The target, a DUF3224 domain-containing protein from Alteromonadales: MTATGTFEVDLSPQKDEAAPVGRMLIDKTYQGDLVGKGIGQMISKRTDNGVAVYFAIEEFEGTLQGKSGTFTLLHNGKMSAEVQSLDITILEGSASGELTGLTGAMRIIQQDGKHSYELDFEL

The starting design, a 65-residue minibinder: QEEEETEEERRRRLKADLSEAIRLQRKNGNKLAAFEALMEYGEEAVESDDPEIKRLWSELKSLFV

Computed backbone of the complex, before any changes:
Amino acid sequence: MTATGTFEVDLSPQKDEAAPVGRMLIDKTYQGDLVGKGIGQMISKRTDNGVAVYFAIEEFEGTLQGKSGTFTLLHNGKMSAEVQSLDITILEGSASGELTGLTGAMRIIQQDGKHSYELDFEL
Amino acid sequence: QEEEETEEERRRRLKADLSEAIRLQRKNGNKLAAFEALMEYGEEAVESDDPEIKRLWSELKSLFV
Repeated sequence: MTATGTFEVDLSPQKDEAAPVGRMLIDKTYQGDLVGKGIGQMISKRTDNGVAVYFAIEEFEGTLQGKSGTFTLLHNGKMSAEVQSLDITILEGSASGELTGLTGAMRIIQQDGKHSYELDFEL
Repeated sequence: QEEEETEEERRRRLKADLSEAIRLQRKNGNKLAAFEALMEYGEEAVESDDPEIKRLWSELKSLFV
């Protein structure tokens, strides 16, 4: 099954003098087949030779096609001169409420300043 | 020696650096420079009340999550 829609995102840097990585708070508002809020944290690292990575854990709370619950998204992004990839998956076993047993993967499409998502899922 | 520019000078530099990162992404699809700018300037951009800095920051962060 496929859920589609848009979202707005805010990223807030987190001050952390002891951490060896960059940190940001993620705050998303979903519209469309997902309706709700995503709250998460991103950690990131870059190398002197032109590689950057980021990882995030995002908690969704709201509805998927009218079914209420929560679930966790795992983000894995990598960028270099040659590679631009982002993998987003539902953490198996994380879903609650009417979404219990939800599995899937999300794709983000960024065109013309708009953020669209496609969630391929099984419930 | 004090590194703080005038507020106006700092604002201009921030705008220039964010704009360049976005330009590179648009020119060659390379999100690396944009993500590096996100890591370098995020704190300053989020705290800014300058509308142009807010616009550039909004565009920059939109490339990732």

The site lies mostly on the target's β-strands, where Leu11, Met24, Ile26, Tyr54 and Met79 offer a largely hydrophobic surface alongside polar residues such as Asp10, Arg46, Gln84 and His115. The binder meets it with helix 2, including Leu32, Phe35 and Leu38, and with the end of helix 3 and the terminal Val65.

All structures and effects on binding here are computed rather than measured, and reflect how favorable each modelled interface looks. Each mutant is compared with the parent, the best design so far, and replaces it only if predicted to bind better.

The binder bearing K61Q+S62A is predicted to engage the target more tightly than the starting design does. In helix 3, Gln61 gives up the lysine's salt bridge to target Asp10, but keeps a hydrogen bond to the backbone of target Val9 and adds one to that of Leu11. An amide can both donate and accept, which plausibly suits exposed strand backbone. Ala62 still rests on target His115, without the serine's hydrogen bonds to it. Both mutations carry forward.

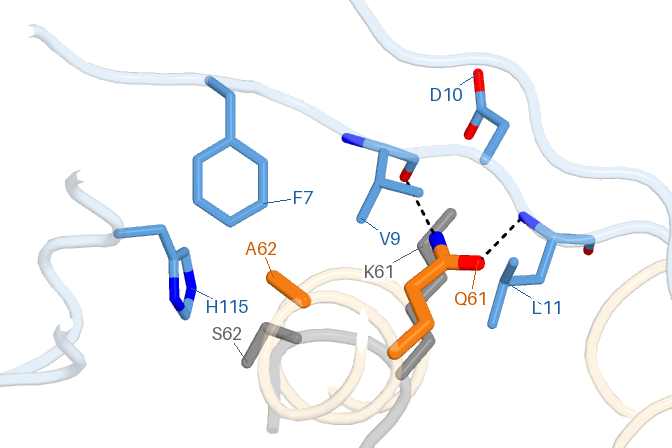
K61Q+S62A, with old side chains in gray, new ones in orange, and target Phe7, Val9, Asp10, Leu11 and His115 in blue. Only one of the repeated predictions is pictured each time, with dashes for its possible hydrogen bonds; the text counts only contacts that most of the models share.

One would expect the E43D+A62F mutant to bind more weakly than the parent. In helix 2, the shorter Asp43 loses the glutamate's salt bridge to target Lys15. Phe62 spreads onto target Phe7, Glu8 and Val9, while the binder's Gln61 loses its hold on Val9. The ring may be crowding its neighbor, though either mutation could be responsible.

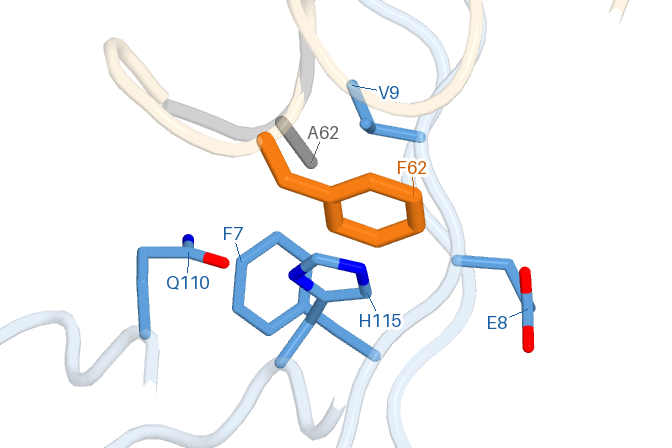
A62F beside target Phe7, Glu8, Val9, Gln110 and His115.

Carrying W57I+Q61W, the binder forms a predicted interaction far weaker than the parent's. Position 57 in helix 3 only grazes the target with either side chain. Trp61 abandons the glutamine's hydrogen bonds and lies among target Leu11, Met24, Met42 and Tyr54. The whole binder shifts, and its Leu32 leaves target Met79 and Ser80, suggesting that the bulky ring is housed at the expense of the original fit.

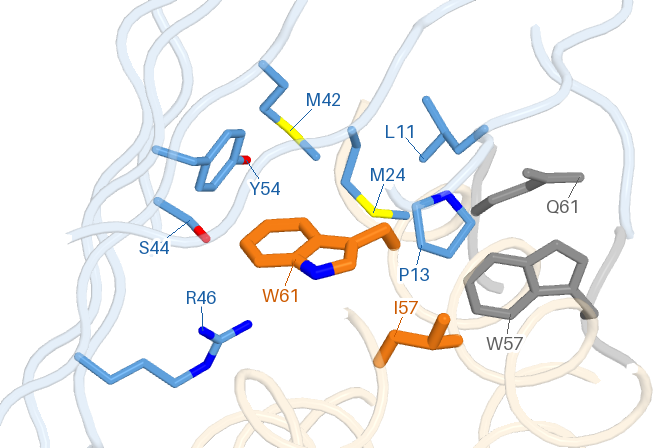
W57I+Q61W with target Leu11, Pro13, Met24, Met42 and Tyr54.

The K31R+Q61K mutant is modelled as engaging the target about as tightly as the parent, which is retained. Arg31 in helix 2 keeps the lysine's contacts and adds hydrogen bonds to target Tyr54 and the Ser85 backbone. Lys61 regains the salt bridge to target Asp10 but loses the bond to the Leu11 backbone. The effects may cancel, or both may be small.

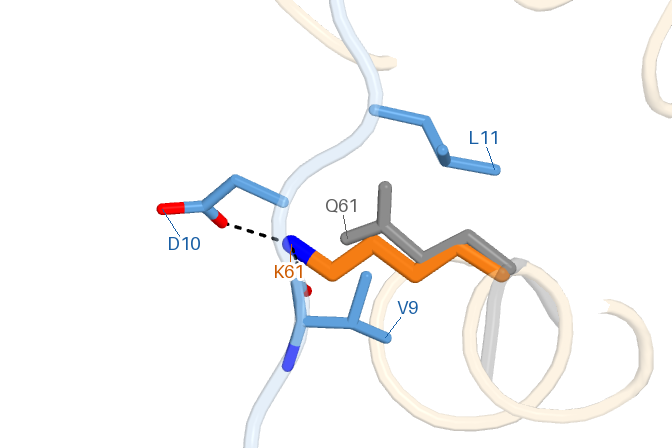
Q61K next to target Val9, Asp10 and Leu11.

Compared with the parent, E43M+F64N is expected to bind more weakly. The binder's Phe64 sits against target Tyr54 and Met79, whereas the small, polar Asn64 finds no lasting contact. Met43 lies along target Pro13, Gln14 and Lys15 but cannot form the salt bridge. Losing either the aromatic packing or the charge pair could account for the decline.

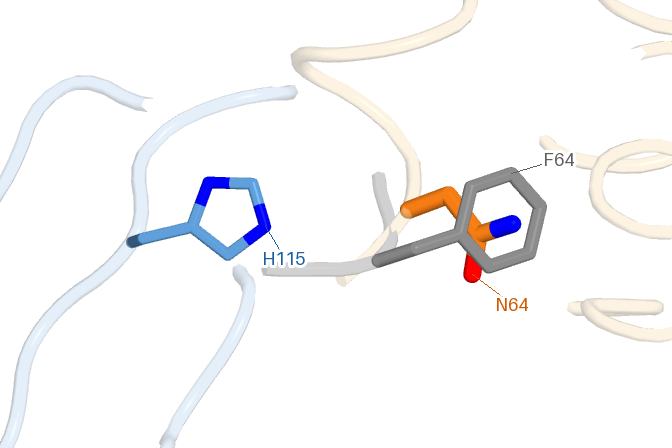
F64N near target His115, with the old binder laid onto the new pose.

With L38M+F64L, the computed interaction is weaker than the parent's. Met38 keeps target Met24 but trades Leu11 for Met42. Leu64 touches target Leu11 and retains its backbone hydrogen bond to Tyr54, yet no longer packs against Tyr54 or Met79. The binder's Glu43 also loses its salt bridge, and Gln61 its bond to target Val9. Both replacements are hydrophobic, so shape seems to matter as well.

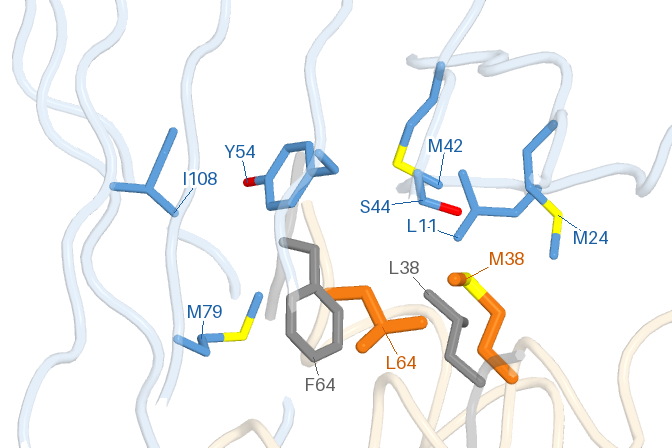
L38M+F64L among target Leu11, Met24, Met42, Tyr54 and Met79.

The binder bearing L32S+Q61K+L63S+V65Y is predicted to engage the target far less tightly than the parent does. Serines replace leucines that cover target Met79, Ser80 and Gln110, and a large tyrosine replaces the valine nestled against target Leu11, Ile26 and His75. The mutant cannot be placed reliably on the target, so lost packing and crowding remain guesses.

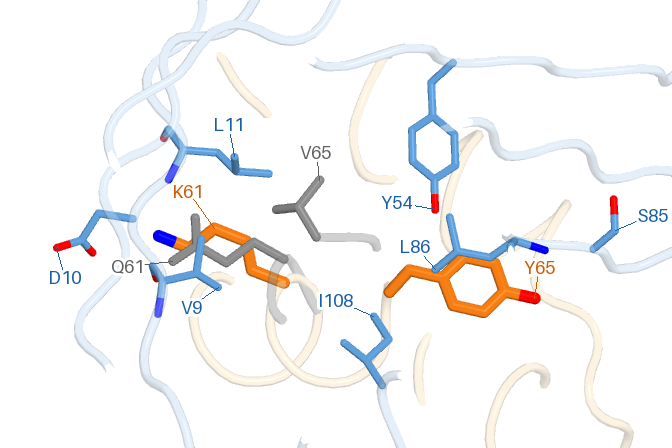
Q61K+V65Y laid onto the earlier design's pose, with target Val9, Asp10, Leu11, Tyr54 and Leu86.

One would expect E40R+E43L to bind more weakly than the parent. Position 40 in helix 2 has no stable partner before or after. Leu43 touches target Pro13 and Lys15 but forfeits the salt bridge. The pair also makes this helix more positive, which probably sits poorly with a surface bearing Lys15 and Arg46.

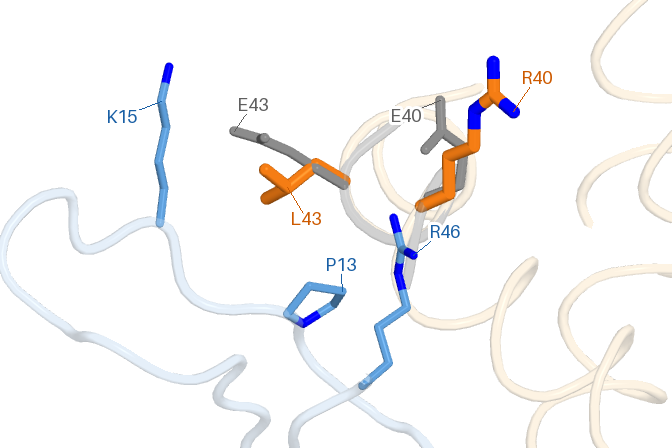
E40R+E43L with target Pro13, Lys15 and Arg46.

Carrying G29N+E59H+A62S+L63S, the binder forms a weaker modelled interaction than the parent. New hydrogen bonds run from the loop backbone at Asn29 to target Gln84, from His59 to the backbone of target Gly113, and from Ser63 to target His115. However, the binder's Leu38 leaves target Met24, its Val65 leaves target Ile26, and positions 62 and 63 release target Gln110. Added polar contacts apparently do not repay these losses.

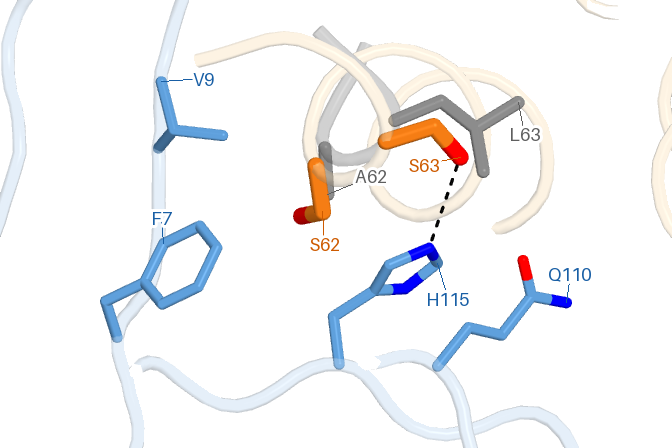
A62S+L63S beside target Phe7, Val9, Gln110 and His115.

The K31M+M39E mutant is predicted to engage the target more tightly than the parent does. In helix 2, Met39 hardly reaches the target, but Glu39 forms a hydrogen bond to target Ser44 and a salt bridge to Arg46. Met31 preserves the lysine's contacts without its charge and adds packing against target Gln84. The binder's Glu36 also settles on target Arg46, and its Phe35 on target Met42. The charge pair is an attractive explanation, although its share is not isolated. This mutant becomes the parent.

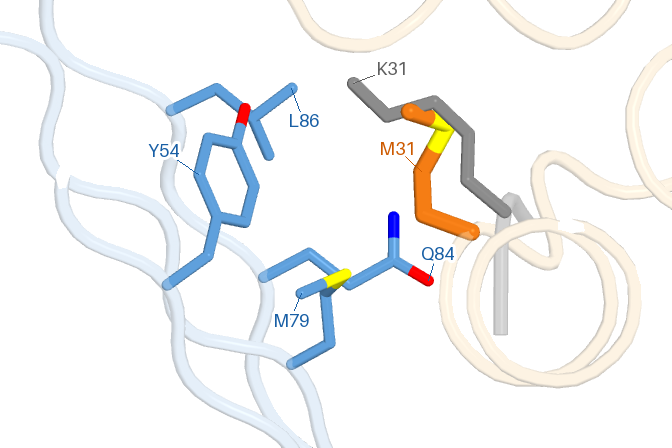
K31M with target Tyr54, Met79, Gln84 and Leu86.

Against this parent, R26N+L38V+S58Y+A62Y is expected to bind far more weakly. Both tyrosines form hydrogen bonds to target Glu8, but the shorter Val38 loses target Leu11, and the binder's Glu39 loses its salt bridge to target Arg46. Position 26 in helix 1 has little contact to lose. Extra bulk on helix 3 and thinner packing on helix 2 may together unsettle the fit.

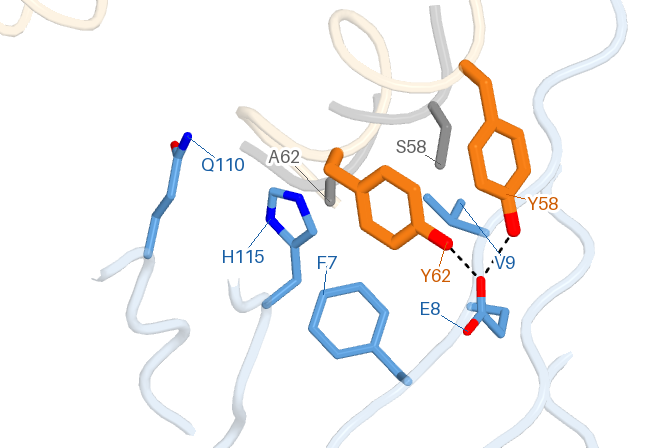
S58Y+A62Y near target Phe7, Glu8, Val9 and His115.

With W57V+A62V, the predicted interaction is far weaker than the parent's, and no trustworthy bound arrangement emerges. In the parent, Ala62 fits against target Phe7 and His115, while Trp57 merely brushes target Leu11. Branched valines are less comfortable in helices, and the tryptophan may support the binder's own fold, but there are no new contacts with which to check either idea.

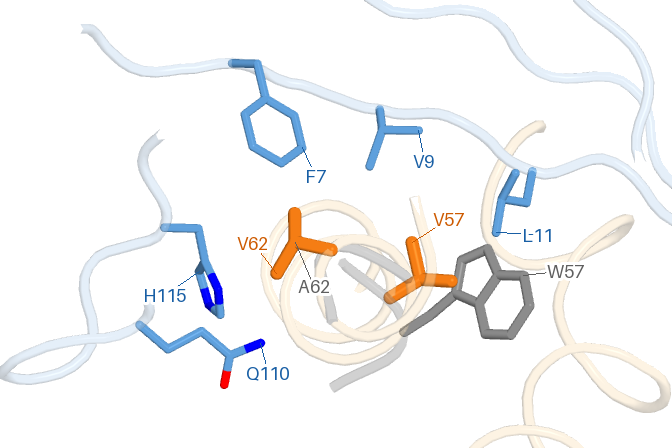
W57V+A62V with target Phe7, Val9, Leu11 and His115.

The binder bearing L32Y+E39V+Q61L+V65Y is computed to engage the target far less tightly than the parent does. Val39 cannot reproduce the glutamate's bonds to target Ser44 and Arg46, nor Leu61 the glutamine's bonds to the target backbone. Tyrosines meanwhile enlarge the already packed positions 32 and 65. The mutant's placement is too uncertain to tell which change costs most.

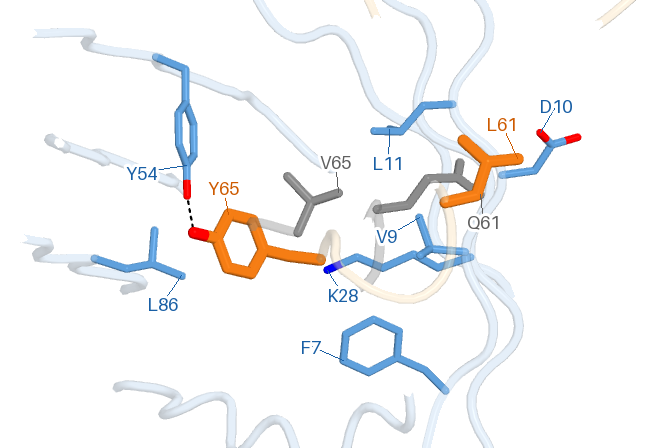
Q61L+V65Y among target Val9, Asp10, Leu11, Lys28 and Tyr54.

One would expect E36K+Q61M to bind far more weakly than the parent. Where Glu36 of helix 2 lies against target Arg46, Lys36 brings like charges together. Met61 still covers target Val9, Asp10 and Leu11, but without the hydrogen bonds to their backbone. Repulsion and lost hydrogen bonding probably both contribute.

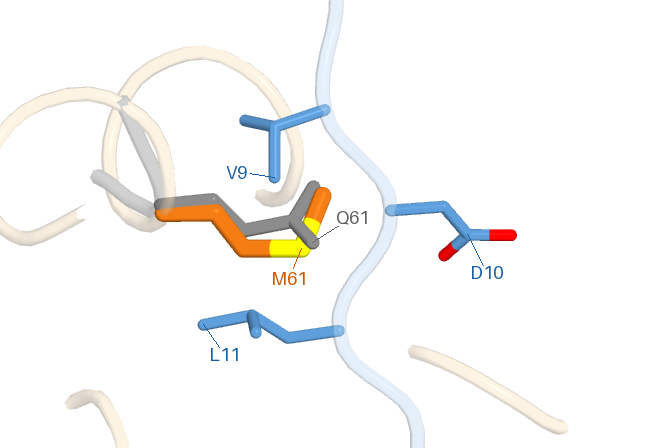
Q61M alongside target Val9, Asp10 and Leu11.

Carrying D17G+N30D, the binder forms a predicted interaction that roughly matches the parent's. Position 17 in helix 1 makes no sustained contact, and loop position 30 only skims target Gln84 as either residue. Little changes at the interface, and neither mutation is kept.

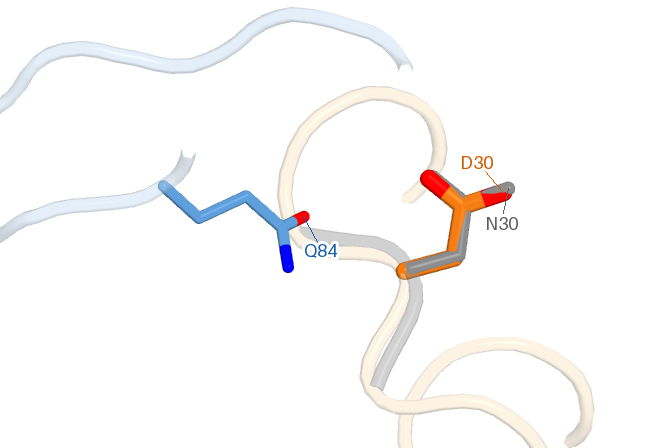
N30D beside target Gln84.

The E3P+G42A mutant is modelled as engaging the target more tightly than the parent does. Gly42 scarcely meets target Pro13, whereas the methyl group of Ala42 rests against it. Alanine may also steady helix 2, since it favors helices more than glycine does. Position 3, in the opening loop, stays clear of the target, though an indirect effect is possible. Both mutations join the parent.

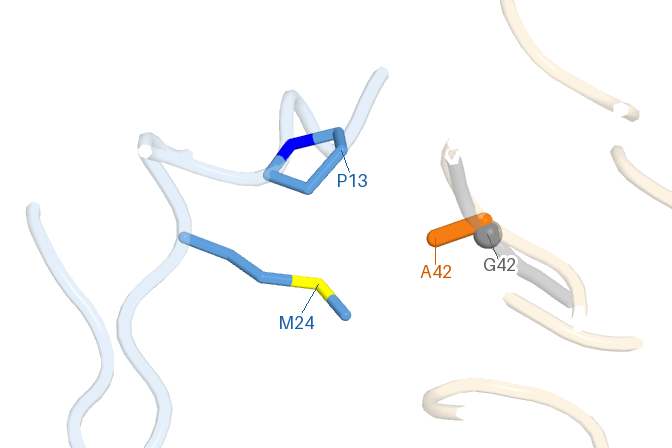
G42A with target Pro13 and Met24.

Compared with that parent, R10S+L14A+A16R+S58N is expected to bind more tightly. The helix 1 positions make no persistent target contact before or after. Asn58 loses the serine's hydrogen bond to target His115, while the binder's Glu43 regains its salt bridge to target Lys15. Contacts at the mutated positions do not explain the gain, but all four mutations are kept.

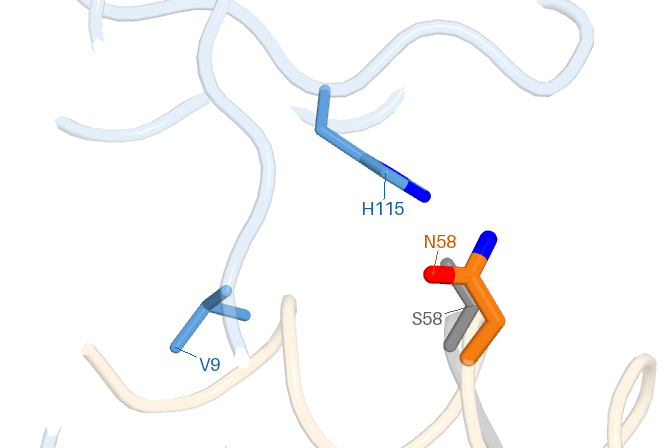
S58N near target Val9 and His115.

This last mutant is the best design overall, combining E3P+R10S+L14A+A16R+K31M+M39E+G42A+S58N+K61Q+S62A. It is predicted to bind far better than the starting design, through a confidently modelled interface.

Its sequence: QEPEETEEESRRRAKRDLSEAIRLQRKNGNMLAAFEALEEYAEEAVESDDPEIKRLWNELQALFV

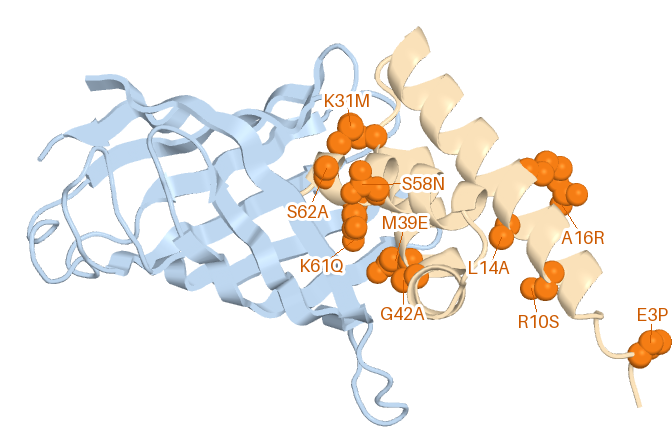
The final complex, with the target in pale blue, the binder in pale orange, and side chains that differ from the start as orange spheres.

Since every mutant changes several residues, preferences at single positions are inferences. The predictions favor a closely fitted hydrophobic center: binder Met31, Leu32, Phe35 and Phe64 around target Met79, with both rings also on Tyr54, and binder Leu38 and Val65 on target Leu11. Small side chains suit the flanks, with Ala42 against target Pro13 and Ala62 against target Phe7 and His115, next to Leu63 on target Gln110.

Around that center, they favor an amide at binder position 61 to bond with the backbone of target Val9 and Leu11, and an acidic helix 2, with Glu36 and Glu39 facing target Arg46 and Glu43 reaching target Lys15. They disfavor mutants that put positive charge near Arg46, shorten or neutralize binder Glu43, make position 61 hydrophobic, enlarge positions 62 or 65, or replace Trp57 or Phe64. On this target, new contacts tend to help only when the existing packing and polar partnerships largely survive.